The target is the bacterial large ribosomal subunit protein bL12.

Target sequence: MTIDEIIEAIEKLTVSELAELVKKLEDKFGVTAAAPVAVAAAPVAGAAAGAAQEEKTEFDVVLKSFGQNKIQVIKVVREITGLGLKEAKDLVEKAGSPDAVIKSGVSKEEAEEIKKKLEEAGAEVELK

Starting minibinder: SYYQRLRMKIFVRQLKKIMKSLSKEDYEERNFIARITRRIGDRYDDDDEIMELLLEVLDVYDQ

A model of the two together, with the target as the first chain:
């Protein structure tokens, strides 16, 4: 049974069949009843405003392709940029466009680190 | 459909619970759930609720 067949099966289950599947998975993996999930929005700490002005060489990190693992690239872009899901998804979907700038005006060292993280997720990245 | 997406959200929440219950040494099980998560994301990339749940599964996986 392929992963695609599993997904198609989930899409077609009745509510009672899905509930039975969830119970069997809970039993197999020892998962207890769902704990309440507190909605803890991470507080947005104020970024250091008025960062020191630098007149050094600056680089833009441009996304050329999201490759074969789009969701992982979206995850990494959210971590780098602090964008919400919709904004990060829209940015990743622009891959190959000159507008697909993940971050701009960063040092060479920071740009290389960002490029490495995106490439590890499967993306193709250009520093300009 | 609406009900298809509701069932998928229930399933993805279960995947997160299972991923949390696995130890880091459960490589095959963790990697299998991550592959399912990625494939669901390929099918449902237009559904922000499903995508957010999938990102939560990957957050657990990457820890």
């Amino acid at each position: 049974m392929t992963i695609d067949e599993i997904i198609e099966a989930i899409e077609k289950l009745t509510v009672s069949e899905l509930a039975e599947l969830v119970k069997k998975l809970e039993d197999k993996f020892g998962v207890t009843a769902a704990a309440p999930v507190a909605v803890a929005a991470a507080p947005v700490a104020g970024a250091a405003a008025g960062a020191a002005q630098e007149e050094k060489t600056e680089f833009d990190v441009v996304l050329k392709s999201f490759g074969q693992n789009k969701i992982q690239v979206i995850k990494v872009v959210r971590e780098i940029t602090g964008l919400g899901l919709k904004e990060a998804k829209d940015l990743v979907e622009k891959a190959g466009s000159p507008d697909a700038v993940i971050k701009s005006g960063v040092s060479k060292e920071e740009a290389e680190e960002i490029k490495k993280k995106l490439e590890e997720a499967g993306a193709e990245v250009e520093l300009k | 459909s609406y009900y298809q997406r509701l069932r998928m959200k229930i399933f993805v929440r279960q995947l997160k619970k299972i991923m949390k219950s696995l130890s880091k040494e459960d490589y095959e099980e963790r990697n299998f759930i991550a592959r399912i998560t990625r494939r669901i994301g390929d099918r449902y990339d237009d559904d922000d609720e499903i995508m957010e749940l999938l990102l939560e599964v990957l957050d657990v996986y990457d820890q």

All structures and effects here are computed predictions, and none has been confirmed by experiment.

The first design makes Phe11Glu, Met51Ile and Asp62Asn in the starting binder, the initial incumbent. Phe11 rests on target Ile10, Met51 on target Ile71 and Leu85, and Asp62 bonds with target Gln72 and Lys75. The set is predicted to be strongly deleterious. No reliable pose emerges, perhaps because a hydrophobic contact and a charge pair are sacrificed together.

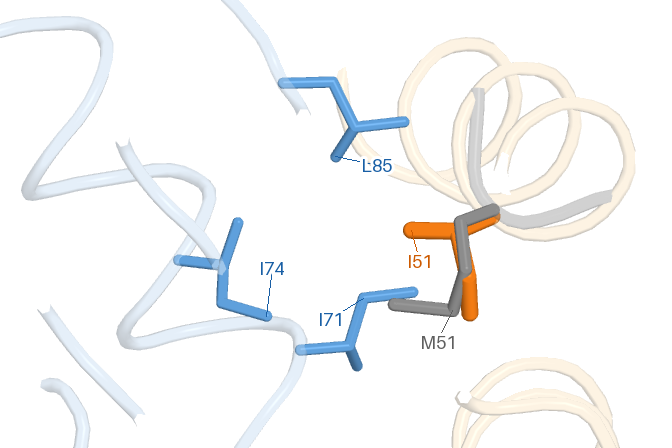
Met51Ile is overlaid on the earlier pose, with the old side chain gray, the new one orange, and target Ile71, Ile74 and Leu85 blue. Throughout, dashed lines are the polar contacts of just the one model drawn; some don't hold up in repeat predictions, and the text doesn't count them.

Next come Met8His, Arg39Tyr, Asp48Asn and Leu55Met. Met8 touches target Ile10 and Glu11, Arg39 pairs with target Asp4, Asp48 with target Lys86 and Lys89, and Leu55 lies against target Ile71, Lys75 and Arg78. The prediction is strongly deleterious, and the binder cannot be placed with confidence. Neutralizing two salt-bridging residues may contribute.

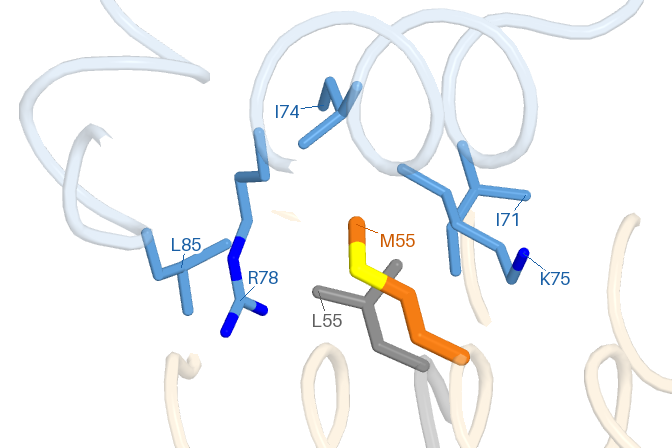
Leu55Met is overlaid on the earlier pose beside target Ile71, Lys75 and Arg78.

Arg38Tyr, Leu54Phe and Leu55Met alter three residues that all touch target Ile71. They are predicted to be strongly deleterious. The pose is uncertain, though two new rings could crowd this patch.

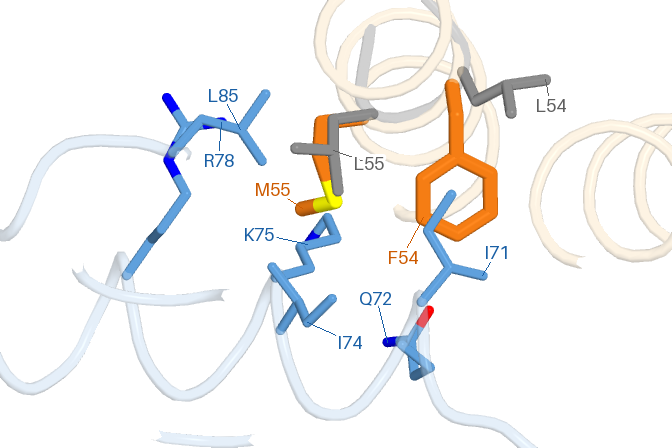
Leu55Met and Leu54Phe are overlaid on the earlier pose near target Ile71 and Lys75.

Arg7Tyr, Leu55Asp and Leu58Glu follow. Arg7 hydrogen-bonds to the target backbone at Glu11 and Leu13, while both leucines cover target Ile71 and Lys75. A strongly deleterious effect is predicted, with no dependable pose. Although the target is basic nearby, carboxylates probably make poor covers for its Ile71.

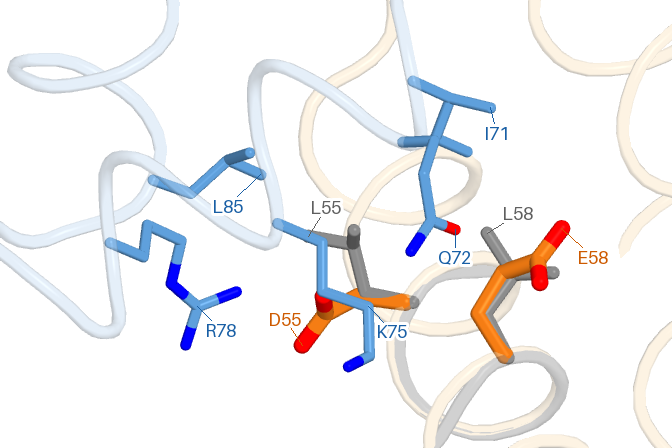
Leu55Asp and Leu58Glu are overlaid on the earlier pose near target Ile71, Lys75 and Arg78.

Met8Phe, Asp45Glu, Leu55Pro and Asp59Glu change the residues meeting target Ile10, Lys70, Ile71 and Lys75, respectively. This design is predicted to be strongly deleterious. Its placement is unresolved, and proline plausibly disrupts the binder's third helix.

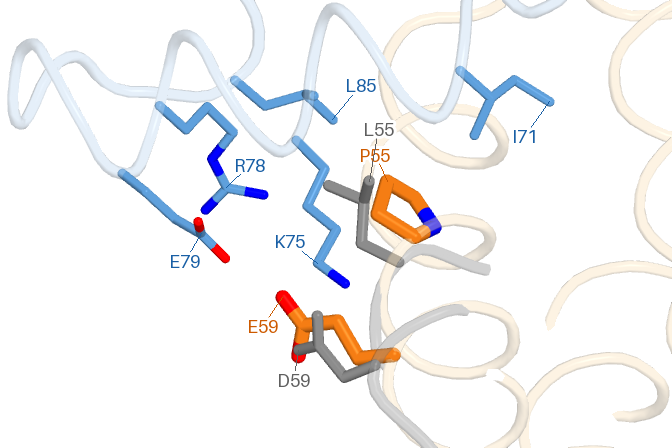
Leu55Pro and Asp59Glu appear with target Ile71, Lys75 and Glu79.

Arg7Glu, Ile18Ala and Leu58Ser replace a donor to the target backbone, a contact with target Leu25 and Phe29, and a contact with target Ile71 and Lys75. Together they are predicted to be strongly deleterious. No convincing complex forms. Glutamate cannot donate arginine's hydrogen bonds, and the smaller side chains likely bury less surface.

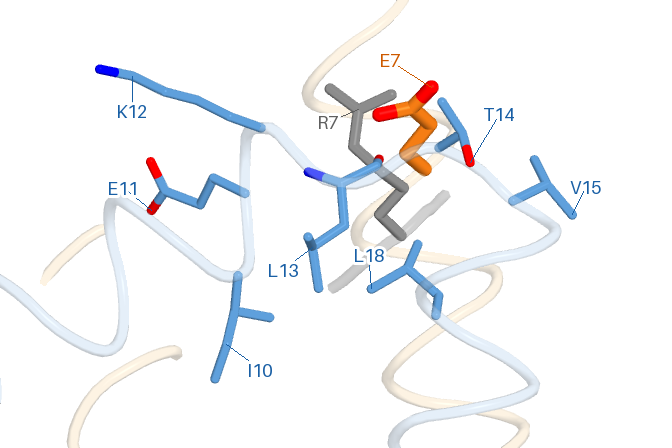
Arg7Glu appears with target Glu11, Leu13 and Leu18.

Another design combines Met8Phe, Arg43Leu, Asp45Ala and Leu55Val. Met8 sits on target Ile10, Arg43 pairs with target Asp4, Glu8 and Glu11, Asp45 with target Lys70, and Leu55 reaches target Ile71, Lys75 and Arg78. The combination is predicted to be deleterious. The binder shifts, Phe8 adds target Ile7, and Val55 meets target Ile71 and Lys89. The salt bridges from positions 43 and 45 vanish, a likely cost.

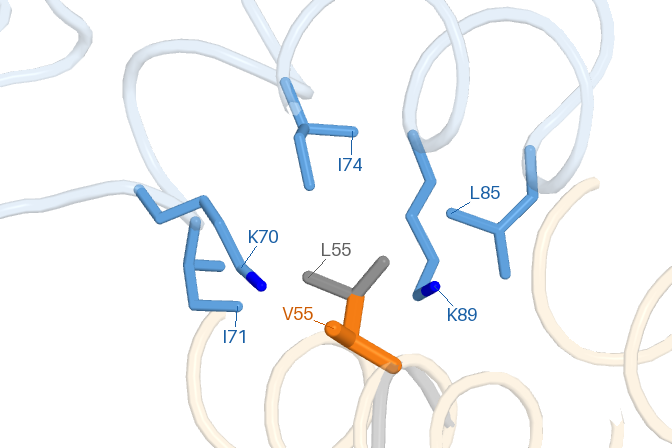
Leu55Val appears near target Ile71 and Lys89, with the old binder overlaid on the new pose.

Gln4Val, Arg38Pro and Leu55Ala affect contacts with target Glu11, Asn69 and the Ile71 patch, respectively. The predicted effect is strongly deleterious. Without a trustworthy pose, a proline in the second helix and lost bulk at 55 are only suspects.

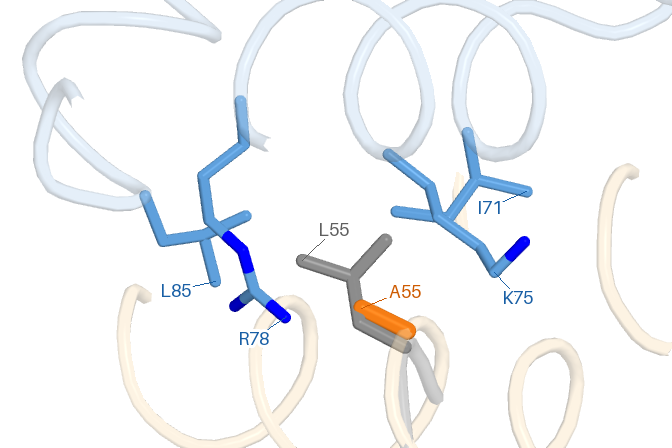
Leu55Ala appears with target Ile71, Lys75, Arg78 and Leu85.

In Arg38Asn, Met51Tyr and Asp59Ala, the outgoing arginine touches target Asn69 and Ile71, the methionine target Ile71 and Leu85, and the aspartate pairs with target Lys75. This set is predicted to be deleterious. Asn38 gains a hydrogen bond to the target's Gln72 backbone and Tyr51 reaches target Lys89. Ala59 only grazes target Lys75, and losing that salt bridge may outweigh the gains.

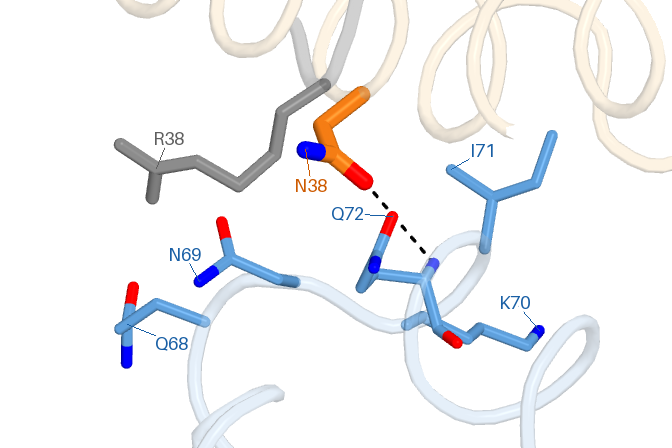
Arg38Asn appears with target Asn69, Ile71 and Gln72.

Ile18Glu, Ile36Met, Arg38Gln and Leu55Phe come next. Ile18 lies on target Leu25 and Phe29, Ile36 on target Ile3, Arg38 on target Asn69 and Ile71, and Leu55 on target Ile71, Lys75 and Arg78. The design is predicted to be beneficial and becomes the incumbent. Phe55 extends to target Ile74 and Leu85, Met36 adds target Ile6 and Ile7, and Gln38 hydrogen-bonds to the target's Ile71 backbone. Fuller hydrophobic coverage probably offsets Glu18 losing target Phe29, though no substitution can be credited alone.

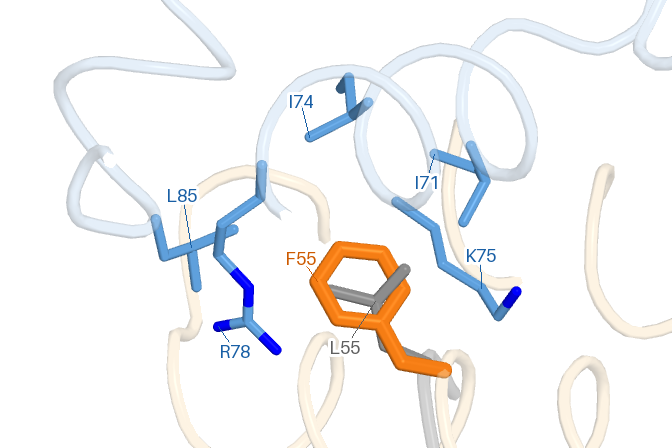
Leu55Phe appears with target Ile71, Ile74, Lys75, Arg78 and Leu85.

Lys17Arg, Glu29Leu and Arg35Glu are made on that background. Lys17 pairs with target Glu26, Glu29 has no lasting partner, and Arg35 touches target Ile3. The prediction is beneficial, so all three carry forward. Binder Leu29 now meets target Phe29, plausibly covering the ring that position 18 gave up. Glu35 keeps target Ile3, Arg17 has no persistent contact, and Gln38 and Arg39 gain hydrogen bonds to the target backbone.

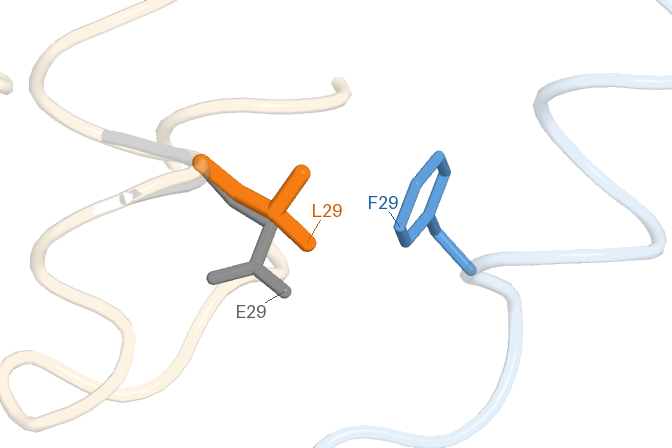
Binder Glu29Leu appears beside target Phe29, with the old binder overlaid on the new pose.

Glu25Leu, Thr37Tyr and Gln38Phe replace two marginal contacts and the glutamine bonded to the target backbone at Ile71 and Gln72. They are predicted to be strongly deleterious. The pose becomes unreliable, perhaps because phenylalanine cannot make those bonds and the adjacent rings need more room.

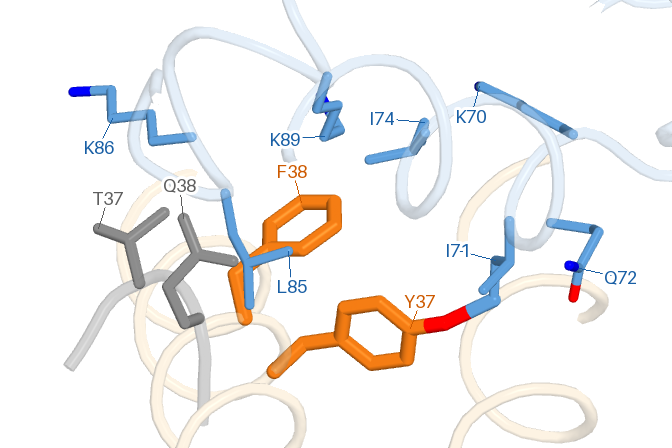
Gln38Phe and Thr37Tyr appear with target Lys70, Ile71 and Gln72.

The next substitutions are Phe11Ile, Ser23Asn, Arg39Ile and Arg43Lys. Phe11 touches target Ile10 and Leu18, Ser23 has no regular partner, Arg39 bonds to the target's Gln68 backbone, and Arg43 pairs with target Glu8 and Glu11. A strongly deleterious result is predicted. The pose moves, Ile11 keeps only target Leu18, and Ile39 and Lys43 disengage. Positive charge alone may not suffice at 43.

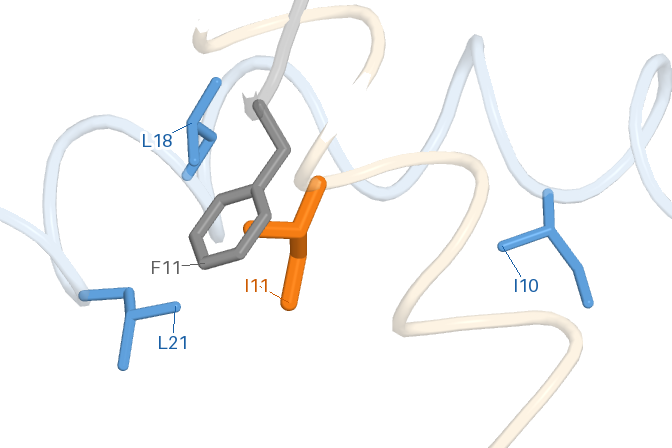
Phe11Ile appears with target Ile10, Leu18 and Leu21.

Gln4Arg, Gln14Val and Glu18Ile all lie in the first helix. Gln4 touches target Glu11, Gln14 target Val22, and Glu18 only brushes target Leu25 and Glu26. This design is predicted to be beneficial and takes over as incumbent. Val14 adds target Leu25, the restored Ile18 regains target Leu25 and Phe29, and Arg4 stays against target Glu11. Nonpolar side chains likely suit this hydrophobic face better.

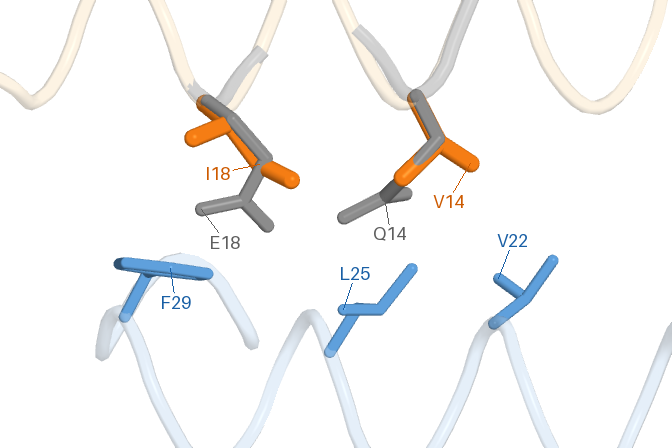
Glu18Ile and Gln14Val appear with target Val22, Leu25 and Phe29, with the old binder overlaid on the new pose.

Leu22Phe, Phe55Val and Leu58Met follow. Leu22 skims target Phe29, Phe55 spans the target patch from Ile71 to Leu85, and Leu58 touches target Ile71, Gln72 and Lys75. The set is predicted to be strongly deleterious. Phe22 settles on target Phe29, but Val55 retains only target Lys75 and Met58 loosens, suggesting an underfilled patch.

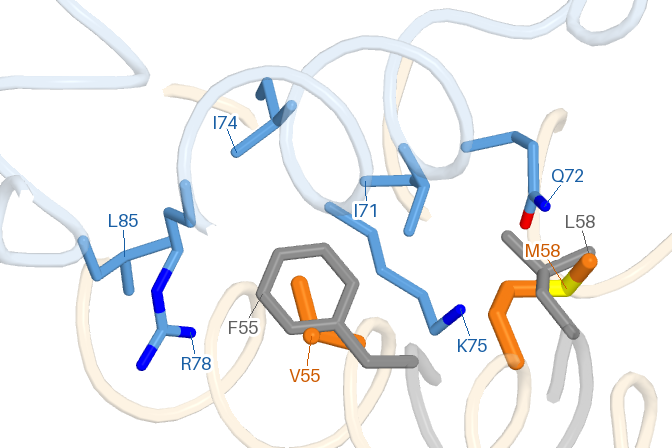
Phe55Val and Leu58Met appear with target Ile71, Ile74, Lys75 and Leu85.

Arg17Lys, Met36Ile, Gln38Asn and Phe55Leu alter a salt bridge to target Glu26, packing on target Ile3 and Ile6, bonds to the target's Ile71 and Gln72 backbone, and the broad aromatic contact. Though conservative, they are predicted to be strongly deleterious. Lys17 keeps its bridge, but Ile36 loses target Ile6, Asn38 the bond to target Ile71, and Leu55 target Ile74 and Leu85. Reduced reach is the likely common cause.

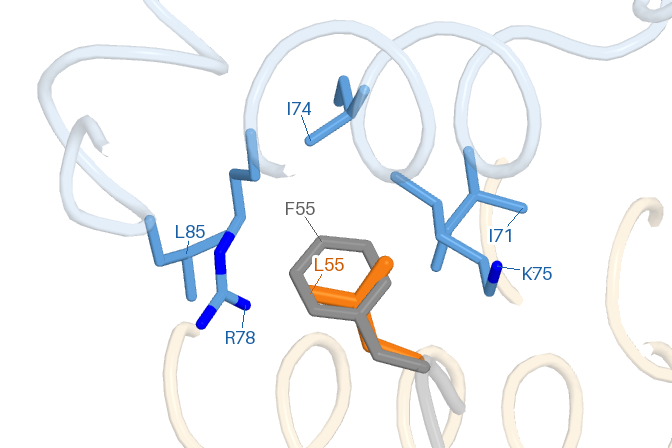
Phe55Leu appears with target Ile71, Ile74 and Leu85.

Ile10Val, Arg39His and Phe55Leu change residues touching target Leu18, target Ile3 and Gln68, and the target's Ile71 patch, respectively. The prediction is strongly deleterious. Val10 holds its contact, His39 trades target Gln68 for a hydrogen bond to target Asp4, and Leu55 keeps only target Lys75. This again suggests that the ring at 55 matters, without isolating it.

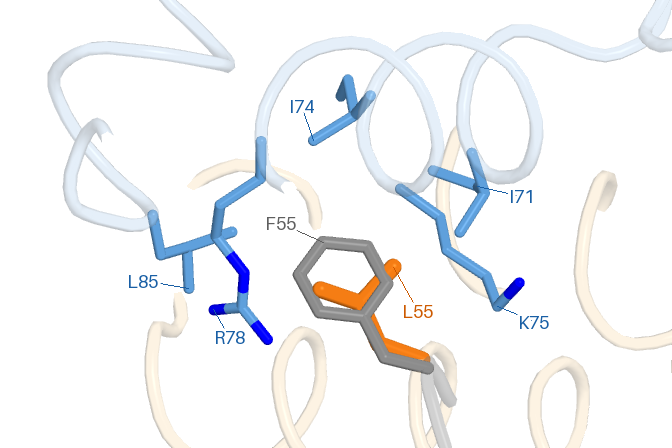
Phe55Leu appears with target Ile71, Lys75 and Arg78.

Glu49Gln, Glu52Lys and Leu54Arg involve a residue with no stable partner, a salt bridge to target Arg78 and a glancing contact with target Ile71. They are predicted to be strongly deleterious. No secure pose results, possibly because the added positive charge repels this basic region of the target.

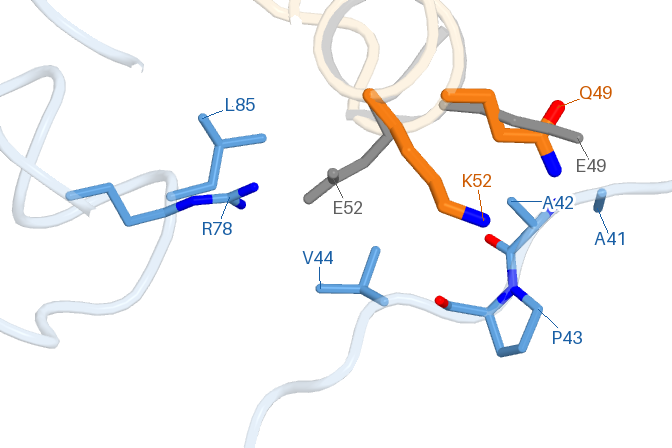
Glu52Lys and Glu49Gln are overlaid on the earlier pose near target Arg78 and Leu85.

The best design overall is the incumbent established by Gln4Arg, Gln14Val and Glu18Ile. It also carries Lys17Arg, Glu29Leu, Arg35Glu, Ile36Met, Arg38Gln and Leu55Phe, and is predicted to be far better than the start, with a confidently modelled interface.

Final sequence: SYYRRLRMKIFVRVLKRIMKSLSKEDYELRNFIAEMTQRIGDRYDDDDEIMELLFEVLDVYDQ

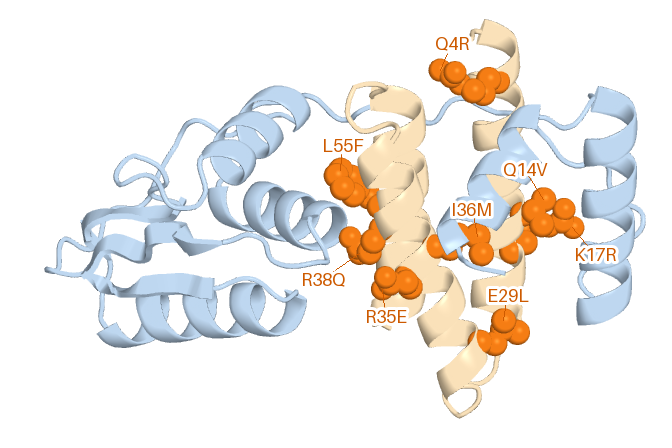
The final complex shows the target in pale blue, the binder in pale orange, and side chains differing from the start as orange spheres.

The predictions favor a binder that covers two hydrophobic regions, although every substitution was assessed in company. On the target's N-terminal helices, they favor nonpolar binder residues: Phe11 against target Ile10, Val14, Ile18 and Leu29 along target Val22, Leu25 and Phe29, and Met36 against target Ile3 and Ile6. Around target Ile71, Ile74 and Leu85, they favor a large aromatic at binder position 55, flanked by Met51 and Leu58.

Around these, the favored binder keeps Arg7, Gln38 and Arg39 bonded to the target backbone, Arg43 facing target Asp4, Glu8 and Glu11, and acids at 45, 52, 59 and 62 facing target Lys70, Arg78 and Lys75. The predictions argue against shrinking or charging the hydrophobic anchors, putting proline in helices, placing rings at 38, and removing or reversing the complementary charges.